Scientist: The target is a WYL domain-containing protein from Tissierellia bacterium: MKVVAKPIEVLAVFSTDGNIRPYRFRVESQNHMQMIRVDRVICVEEERVAGIHAIHFDCRSRINDQEVMYQLRYQTHDCRWILFKI

The starting antibody Fv, with heavy (HC) and light (LC) chains each numbered sequentially, is: VH: QVQLVQSGAEVKKPGSSVKVSCKASGGLLRYHALGWVRQAPGQGLEWVGSVDWNTLKTNYARKFQGRVTITADKSSNIAYMELTSLRFEDTAVYYCARISLVDDMTLGRTYIADMRVWGQGTTVTVSS VL: QSALTQPPSASGSPGQSVTISCTGTYNDIGRLDSVSWYQQHAGKVPKLMIFEVSWRPSGVPDRFSGSKSGNTASLTVSGLQAEDEADYYCSSVDYDTGNLVFGGGTKLTVL

Co-folded model of the target and the binder:
Amino acid sequence: MKVVAKPIEVLAVFSTDGNIRPYRFRVESQNHMQMIRVDRVICVEEERVAGIHAIHFDCRSRINDQEVMYQLRYQTHDCRWILFKI
Amino acid sequence: QVQLVQSGAEVKKPGSSVKVSCKASGGLLRYHALGWVRQAPGQGLEWVGSVDWNTLKTNYARKFQGRVTITADKSSNIAYMELTSLRFEDTAVYYCARISLVDDMTLGRTYIADMRVWGQGTTVTVSS
Amino acid sequence: QSALTQPPSASGSPGQSVTISCTGTYNDIGRLDSVSWYQQHAGKVPKLMIFEVSWRPSGVPDRFSGSKSGNTASLTVSGLQAEDEADYYCSSVDYDTGNLVFGGGTKLTVL
């Protein structure tokens, strides 16, 4: 996977048990915003990197007829989502 | 990152019980299950069962149903596996492992999958 | 005992490729993409090498690859090295029970 660290817009559910589930996100690709559905969340990790607390979501989606693995990060203090690796 | 530290070796008599602990530190368990796998001397890996850390629901391999109890204490981040009515063939190394919970939107199903983090193992010896 | 069938042993010379098979049923291999492979050196804890049939955790060399066809999963170790000598276990999820199942293990020898 390659580090891209792009800020993204995410549609997510915050469950009553405190779990977070990303469902869809938009990412800039060329001159358009591309909508990507999160097909599978494979692993979730809580991390503190360089003083930033974030939740890392290892995900898989079918994009352009190919299975793609990527990582989303939710920075809990700023409420910001990052497409970190693809 | 996440570390799993298990309780020390146990020597038990046939017919008794053993309770092995597994303490997690350095990471999030809420999105995972904690599972138990054993390995008898010179043998392969054998699934025992798991507990979903979020729901506390358990799932036991048929072979151990009725003899095993897996529990979790969220406040201490410790899981336990208790095996009762011990037999000589229960002699093994017992591993705990943190298991990924895969959330598959296409199937509408969550299931346990891979064990990325393992404890160091606890040797349980059943002898008279 | 084990629900998944692996050959008990496999061998190859340094630099060669070796493929280890893992055969089950539709219900435990064919239906879901949940196959994992574990490496275990003598006296050590198992280590995850492959998950989700074909994906490698960070730090696992790309000479380890996984695949699946029907009810048979495969682990291929290319560019065989002495350190690859170990026991290898496949595992998957049984769709009906939600329990993991393991293969019986394969002892890989580097000649």

Colleague: Every structure and binding outcome here is computed rather than measured.

Scientist: I'm tempted to drop the HC Y31I/LC E52N design. Would that mean missing a better binder?

Colleague: No, drop it; predicted binding declines. HC Y31 rests against target N19 and V44 and hydrogen-bonds to the I20 backbone, whereas isoleucine makes no lasting contact. LC E52 forms salt bridges with target R40 and R60; neutral asparagine offers a hydrogen bond to R60 instead. Either loss could matter, and the starting design remains the parent.

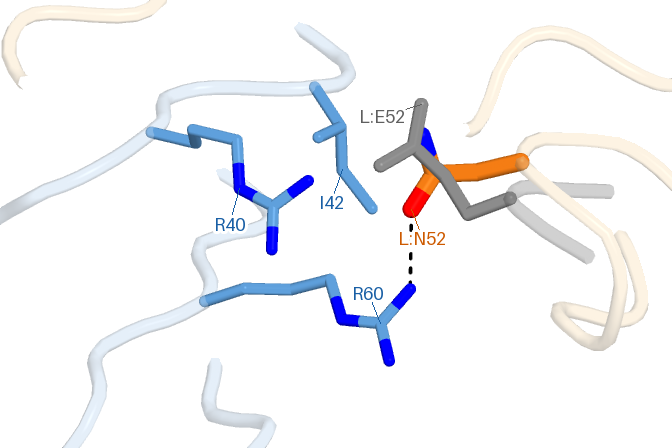
LC E52N beside target R40, I42 and R60, with the old side chain gray, the new one orange and target residues blue. These views use one predicted model apiece and draw its polar contacts as dashes; the description keeps to bonds found in a majority of the models.

Scientist: Say we engineer in HC Y31H/V102A. Gain, loss or no real change?

Colleague: A predicted loss. Histidine still touches target V44 and hydrogen-bonds to E46, but gives up N19 and the I20 backbone. HC A102 still meets target I42, with a smaller nonpolar surface. New contacts from HC H32 to target E45 and HC S100 to target C43 apparently don't compensate.

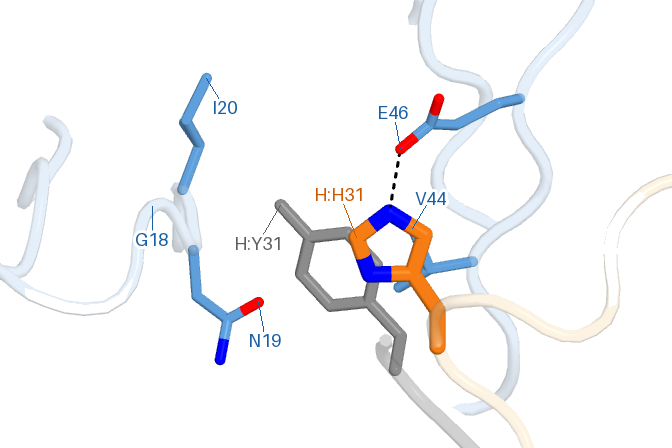
HC Y31H with target N19, I20, V44 and E46.

Scientist: Does HC V102L/M105Q improve binding?

Colleague: No, it's predicted to be roughly neutral, so the parent stays. In CDR-H3, leucine reaches target R40 as well as I42. Glutamine preserves methionine's contact with target Y23 and its backbone pairing with D39, losing R37 but hydrogen-bonding to the P22 backbone. Packing loosens between HC D103 and target R21, and between LC E52 and target I42, so the changes may cancel.

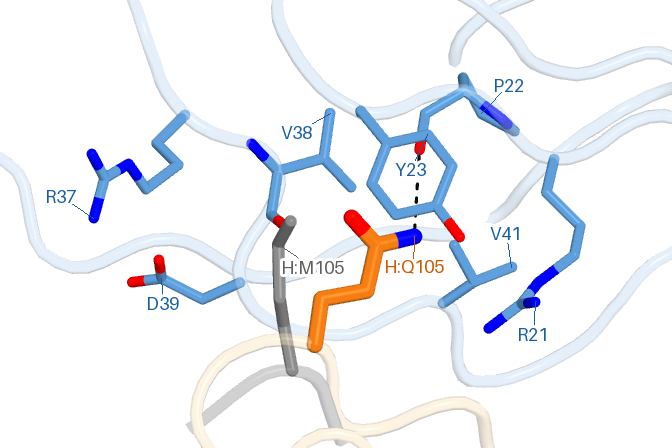
HC M105Q with target P22, Y23, R37 and D39.

Scientist: Would HC N54W/L101D make a better or a worse binder?

Colleague: A worse one, by prediction. HC N54, in CDR-H2, only grazes target D17 and N19, while tryptophan hydrogen-bonds to the D17 backbone. HC 101 skims target V41 and I42 as either leucine or aspartate. The contacts don't explain the decline.

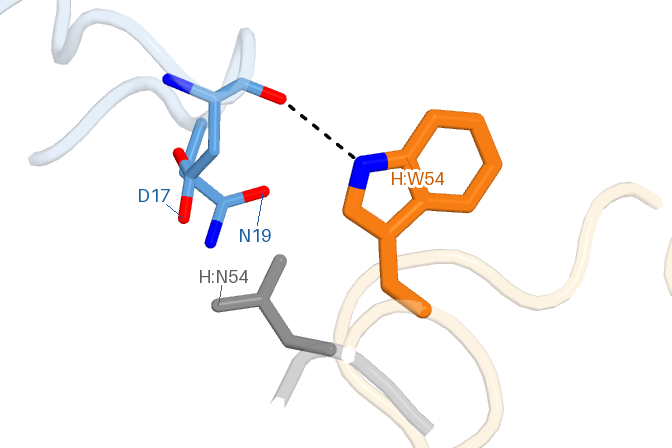
HC N54W near target D17 and N19.

Scientist: Is the interaction likely to be reinforced by HC R30I/N54K?

Colleague: Yes, the prediction is that it's reinforced, and this becomes the parent. Isoleucine in CDR-H1 keeps arginine's contact with target N19 and adds G18. Lysine lies against target D17 and forms a salt bridge, supplying a complementary charge that asparagine and tryptophan lack. That is a plausible source of the gain, though the replacements aren't tested separately.

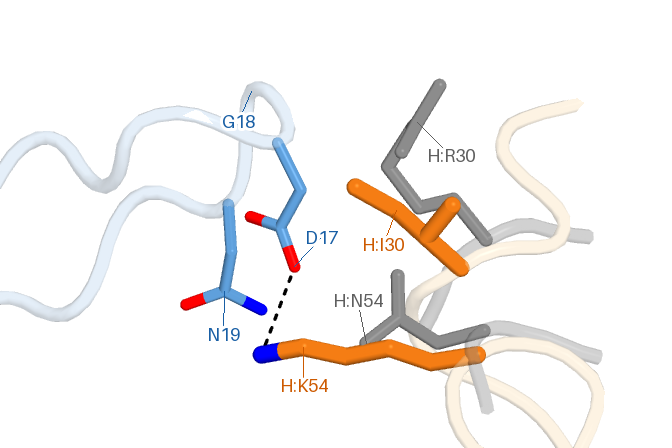
HC R30I/N54K with target D17, G18 and N19.

Scientist: Would I miss a better binder by skipping HC L101D/D103V?

Colleague: No, predicted binding is about the same, and the parent stands. HC 101 stays peripheral. Valine at HC 103 trades the salt bridge with target R21 for packing against it, and the backbone hydrogen bond with target V41 survives. Arginine has a long hydrocarbon stem, so a nonpolar neighbor can suit it too.

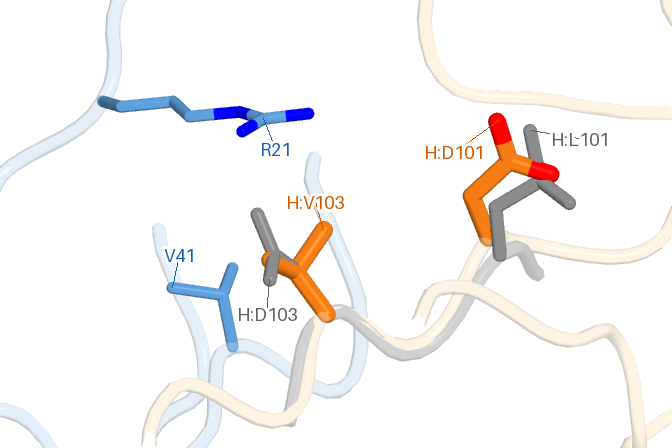
HC L101D/D103V, with target R21 and V41 shown.

Scientist: Suppose we introduce HC Y31F/LC S54P. Gain, loss or little change?

Colleague: A large predicted loss. Phenylalanine still meets target N19 and V44 and adds I55, but without the hydroxyl, the hydrogen bond to the I20 backbone disappears. HC L28 also loses target I55, and HC I30 loses target N19. LC 54 has no stable target contact either way, though proline could strain CDR-L2, so the hydroxyl may be only part of the explanation.

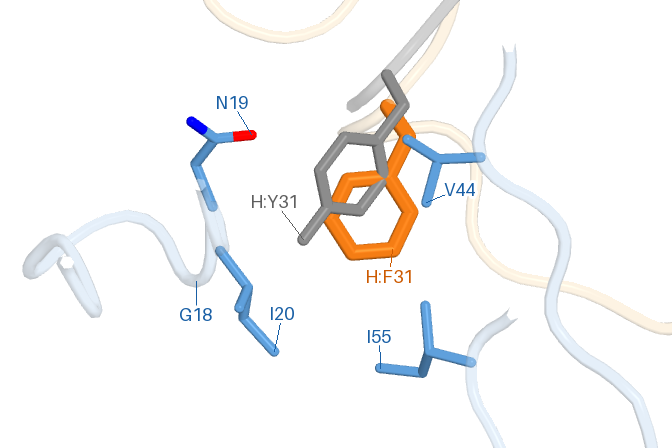
HC Y31F with target N19, I20, V44 and I55.

Scientist: Does LC D33W/F51L strengthen binding?

Colleague: No, it's roughly neutral in the prediction, and we keep the parent. Tryptophan in CDR-L1 gives up aspartate's salt bridge with target R60 but spreads across R40, R60 and E67. At framework position LC 51, leucine only brushes target I42, which phenylalanine sits against. Broader packing in one place may offset the losses.

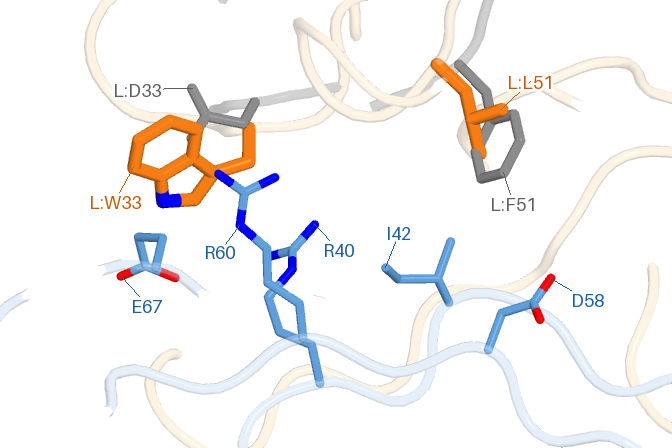
LC D33W/F51L with target R40, I42, R60 and E67.

Scientist: How about HC M105Q/Y111F: a better binder or a worse one?

Colleague: A better predicted binder, and our new parent. Glutamine retains target Y23 and the backbone pairing with D39, and reaches R37. HC 111 switches from hydrogen-bonding with target R40 to packing against it. HC V102 and the LC L32 backbone also engage that arginine, although LC D33 loses target R60. I suspect the closer fit around R40 helps, since M105Q brings no net gain alongside V102L, but neither replacement is isolated.

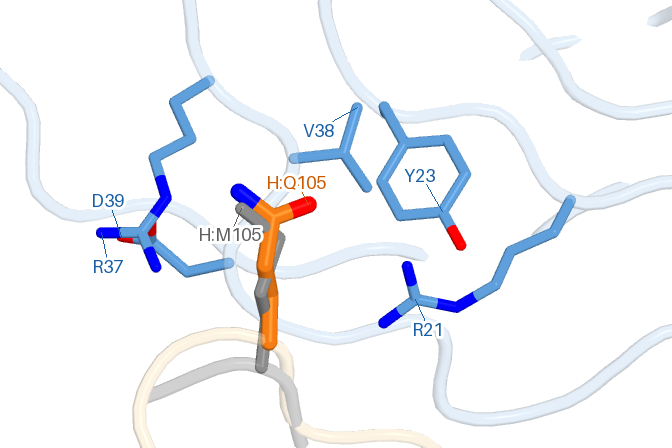
HC M105Q with target R21, Y23, R37 and D39.

Scientist: Is HC D103V/G108D likely to reinforce the interaction?

Colleague: Yes, it's predicted to, and both replacements pass into the parent. Valine again gives up the salt bridge with target R21 while keeping the packing and the backbone bond to V41. HC D108 just grazes target R21, where glycine has no lasting contact. HC Q105 gains a hydrogen bond to the target P22 backbone, and HC T106 settles against target D39. Since D103V with L101D is neutral, the benefit may depend on the surrounding loop.

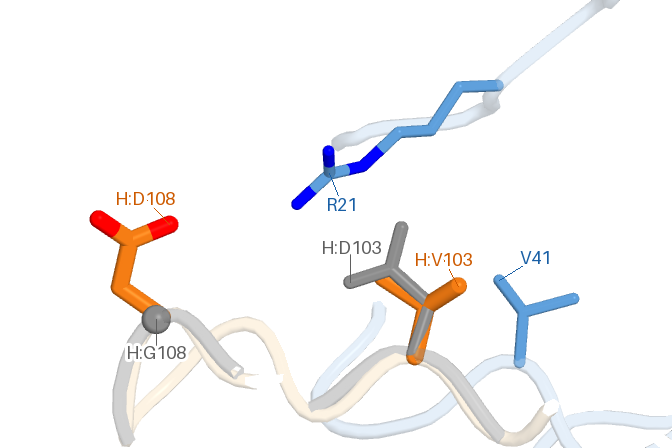
HC D103V/G108D, with target R21 and V41 shown.

Scientist: I'm inclined to leave out HC L34M/S100N. Would that cost us a better binder?

Colleague: No, it's expected to bind about the same, so the parent is unchanged. Neither leucine nor methionine at HC 34 holds a target contact, and asparagine at HC 100 rests on target C43 as serine does.

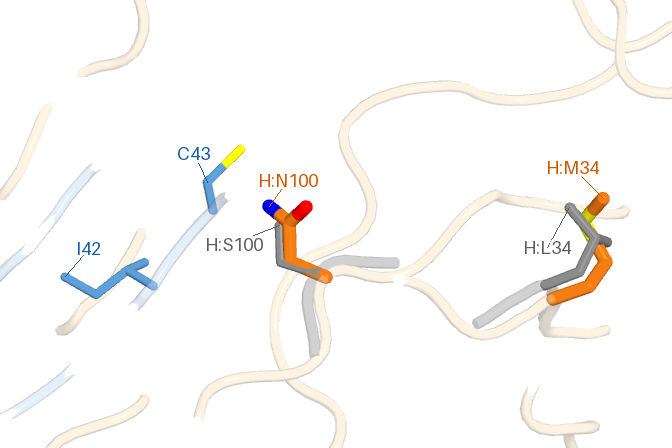
HC L34M/S100N, with target I42 and C43 shown.

Scientist: Say we build in HC Y31F/S100D. Which way does binding go?

Colleague: Toward a predicted loss. Phenylalanine touches target V44, E46 and I55, but loses N19 and the I20 backbone bond. Aspartate keeps serine's contact with target C43 while adding a negative charge to a rather acidic region. The salt bridges from HC K54 to target D17 and HC R116 to target D58 also disappear. Either replacement could be responsible.

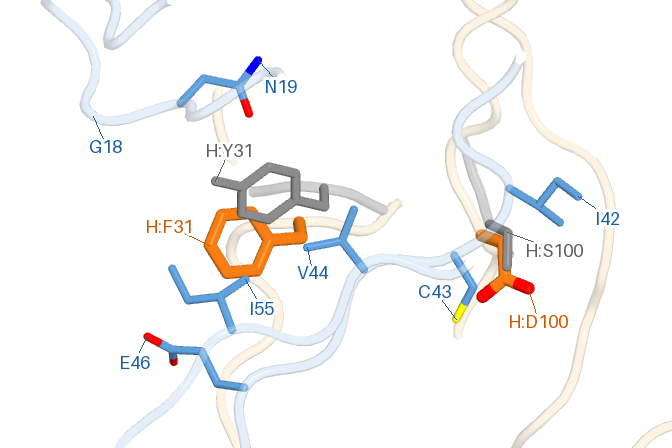
HC Y31F/S100D with target N19, C43, V44, E46 and I55.

Scientist: Does HC L101A/D104V improve binding?

Colleague: No, predicted binding is far worse. HC 101 is marginal before and after. Valine at HC 104 still touches target R40 but cannot form aspartate's salt bridge. HC F111 and the backbones of LC L32 and D33 lose that arginine too, while LC D33 pairs with target R60 again. My inference is that HC D104 holds R40 in place for its neighbors, though the alanine may contribute to the loss.

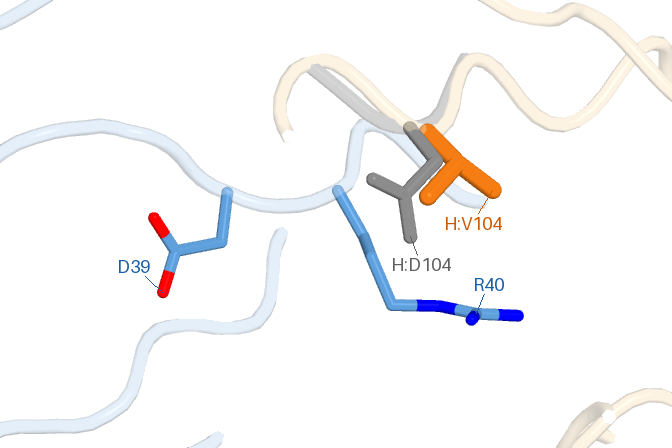
HC D104V beside target D39 and R40.

Scientist: Would HC V103D/T106I leave us with a better or a worse binder?

Colleague: A worse one, as modelled. Aspartate restores the salt bridge with target R21, but both it and HC Q105 stop packing against that residue. Isoleucine touches target D39 as threonine does, though it is a less polar neighbor for an acid. Restoring a charge pair evidently doesn't guarantee a gain, perhaps because the lost packing matters more here.

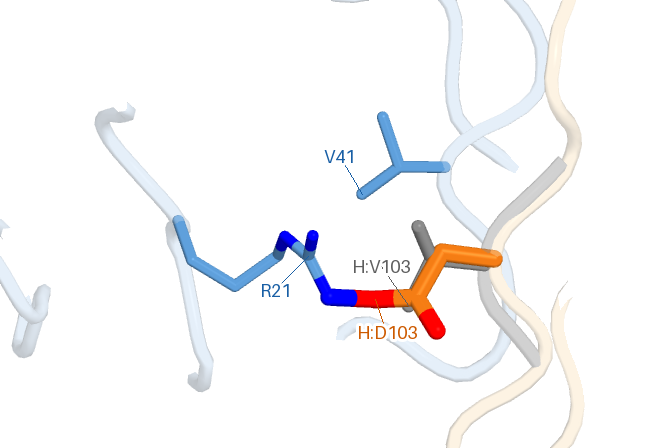
HC V103D with target R21 and V41.

Scientist: Is the interaction likely to be strengthened by HC G27Y/Y31A?

Colleague: No, it's predicted to be severely undermined. Alanine loses all of HC Y31's hold on target N19, I20 and V44. Tyrosine at HC 27 finds no stable partner, where glycine grazes target E46. HC L28 lets go of target E46 and I55, and HC H32 of the target V44 backbone, suggesting that much of CDR-H1 disengages.

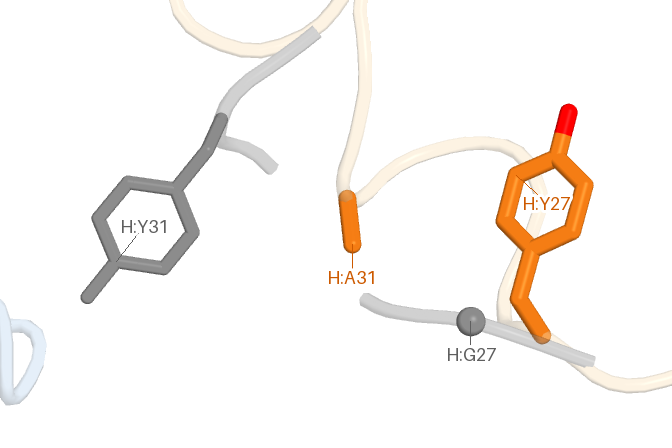
HC G27Y/Y31A, with the old binder overlaid on the new pose and no target residue near enough to draw.

Scientist: If I set aside HC G27P/LC E52I, am I missing a better binder?

Colleague: No, set it aside; predicted binding declines, and the antibody adopts a different pose. Proline loses glycine's faint contact with target E46. LC 52 leaves target R40, R60 and I42, and as isoleucine lies against L11, V13 and Y23. Removing the charge may release an anchor, though proline could also reshape CDR-H1.

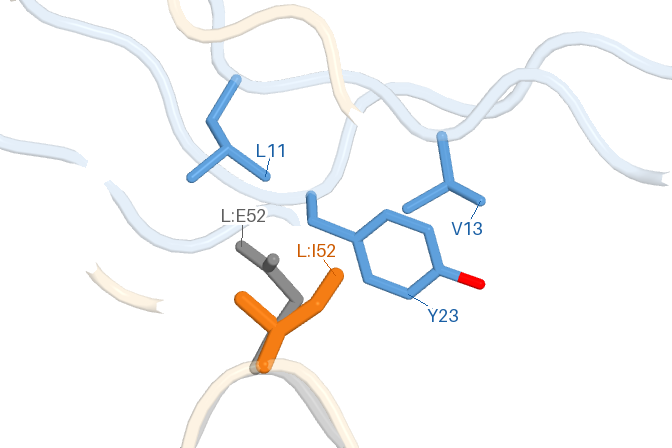
LC E52I with target L11, V13 and Y23, the old binder overlaid on the new pose.

Scientist: Which design comes out best overall?

Colleague: The one carrying HC R30I/N54K/D103V/M105Q/G108D/Y111F, with the LC unchanged. Its modelled interface is confident, and it is predicted to bind far better than the start: VH: QVQLVQSGAEVKKPGSSVKVSCKASGGLLIYHALGWVRQAPGQGLEWVGSVDWKTLKTNYARKFQGRVTITADKSSNIAYMELTSLRFEDTAVYYCARISLVVDQTLDRTFIADMRVWGQGTTVTVSS VL: QSALTQPPSASGSPGQSVTISCTGTYNDIGRLDSVSWYQQHAGKVPKLMIFEVSWRPSGVPDRFSGSKSGNTASLTVSGLQAEDEADYYCSSVDYDTGNLVFGGGTKLTVL

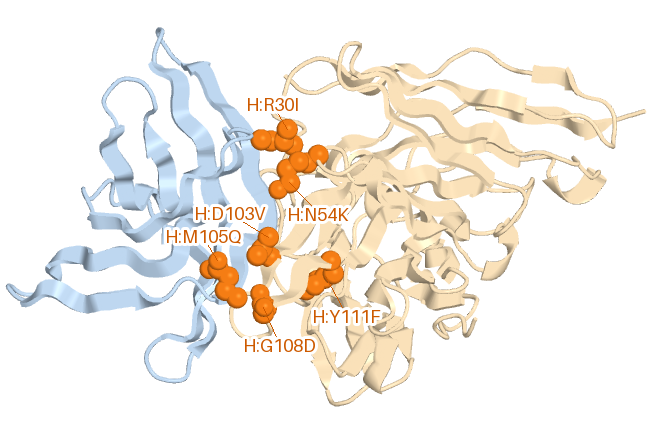
The final complex, with the target pale blue, the binder pale orange and side chains that differ from the start as orange spheres.

Scientist: So what does this target want from a binder?

Colleague: The predictions favor a CDR-H3 that pairs its backbone with target D39 and V41, through HC 105 and 103. They favor acids at HC 104 and LC 52 for target R40, the latter also reaching R60, with nonpolar HC V102 and F111 around R40. Near target R21, they favor valine at HC 103 and glutamine at HC 105, in a loop that also carries D108.

Alongside, they favor tyrosine at HC 31, offering a ring to target N19 and V44 and a hydroxyl to the I20 backbone, with isoleucine at HC 30. The best design also matches target D17, E45 and D58 with positive HC K54, R98 and R116, and covers target M69 with aromatic LC F51 and W55.

HC 34 and LC 33 appear more tolerant. Because replacements come in pairs, individual effects remain inferences, but the predictions argue against replacing HC Y31, removing the charge at HC 104 or LC 52, or putting tyrosine or proline at HC 27.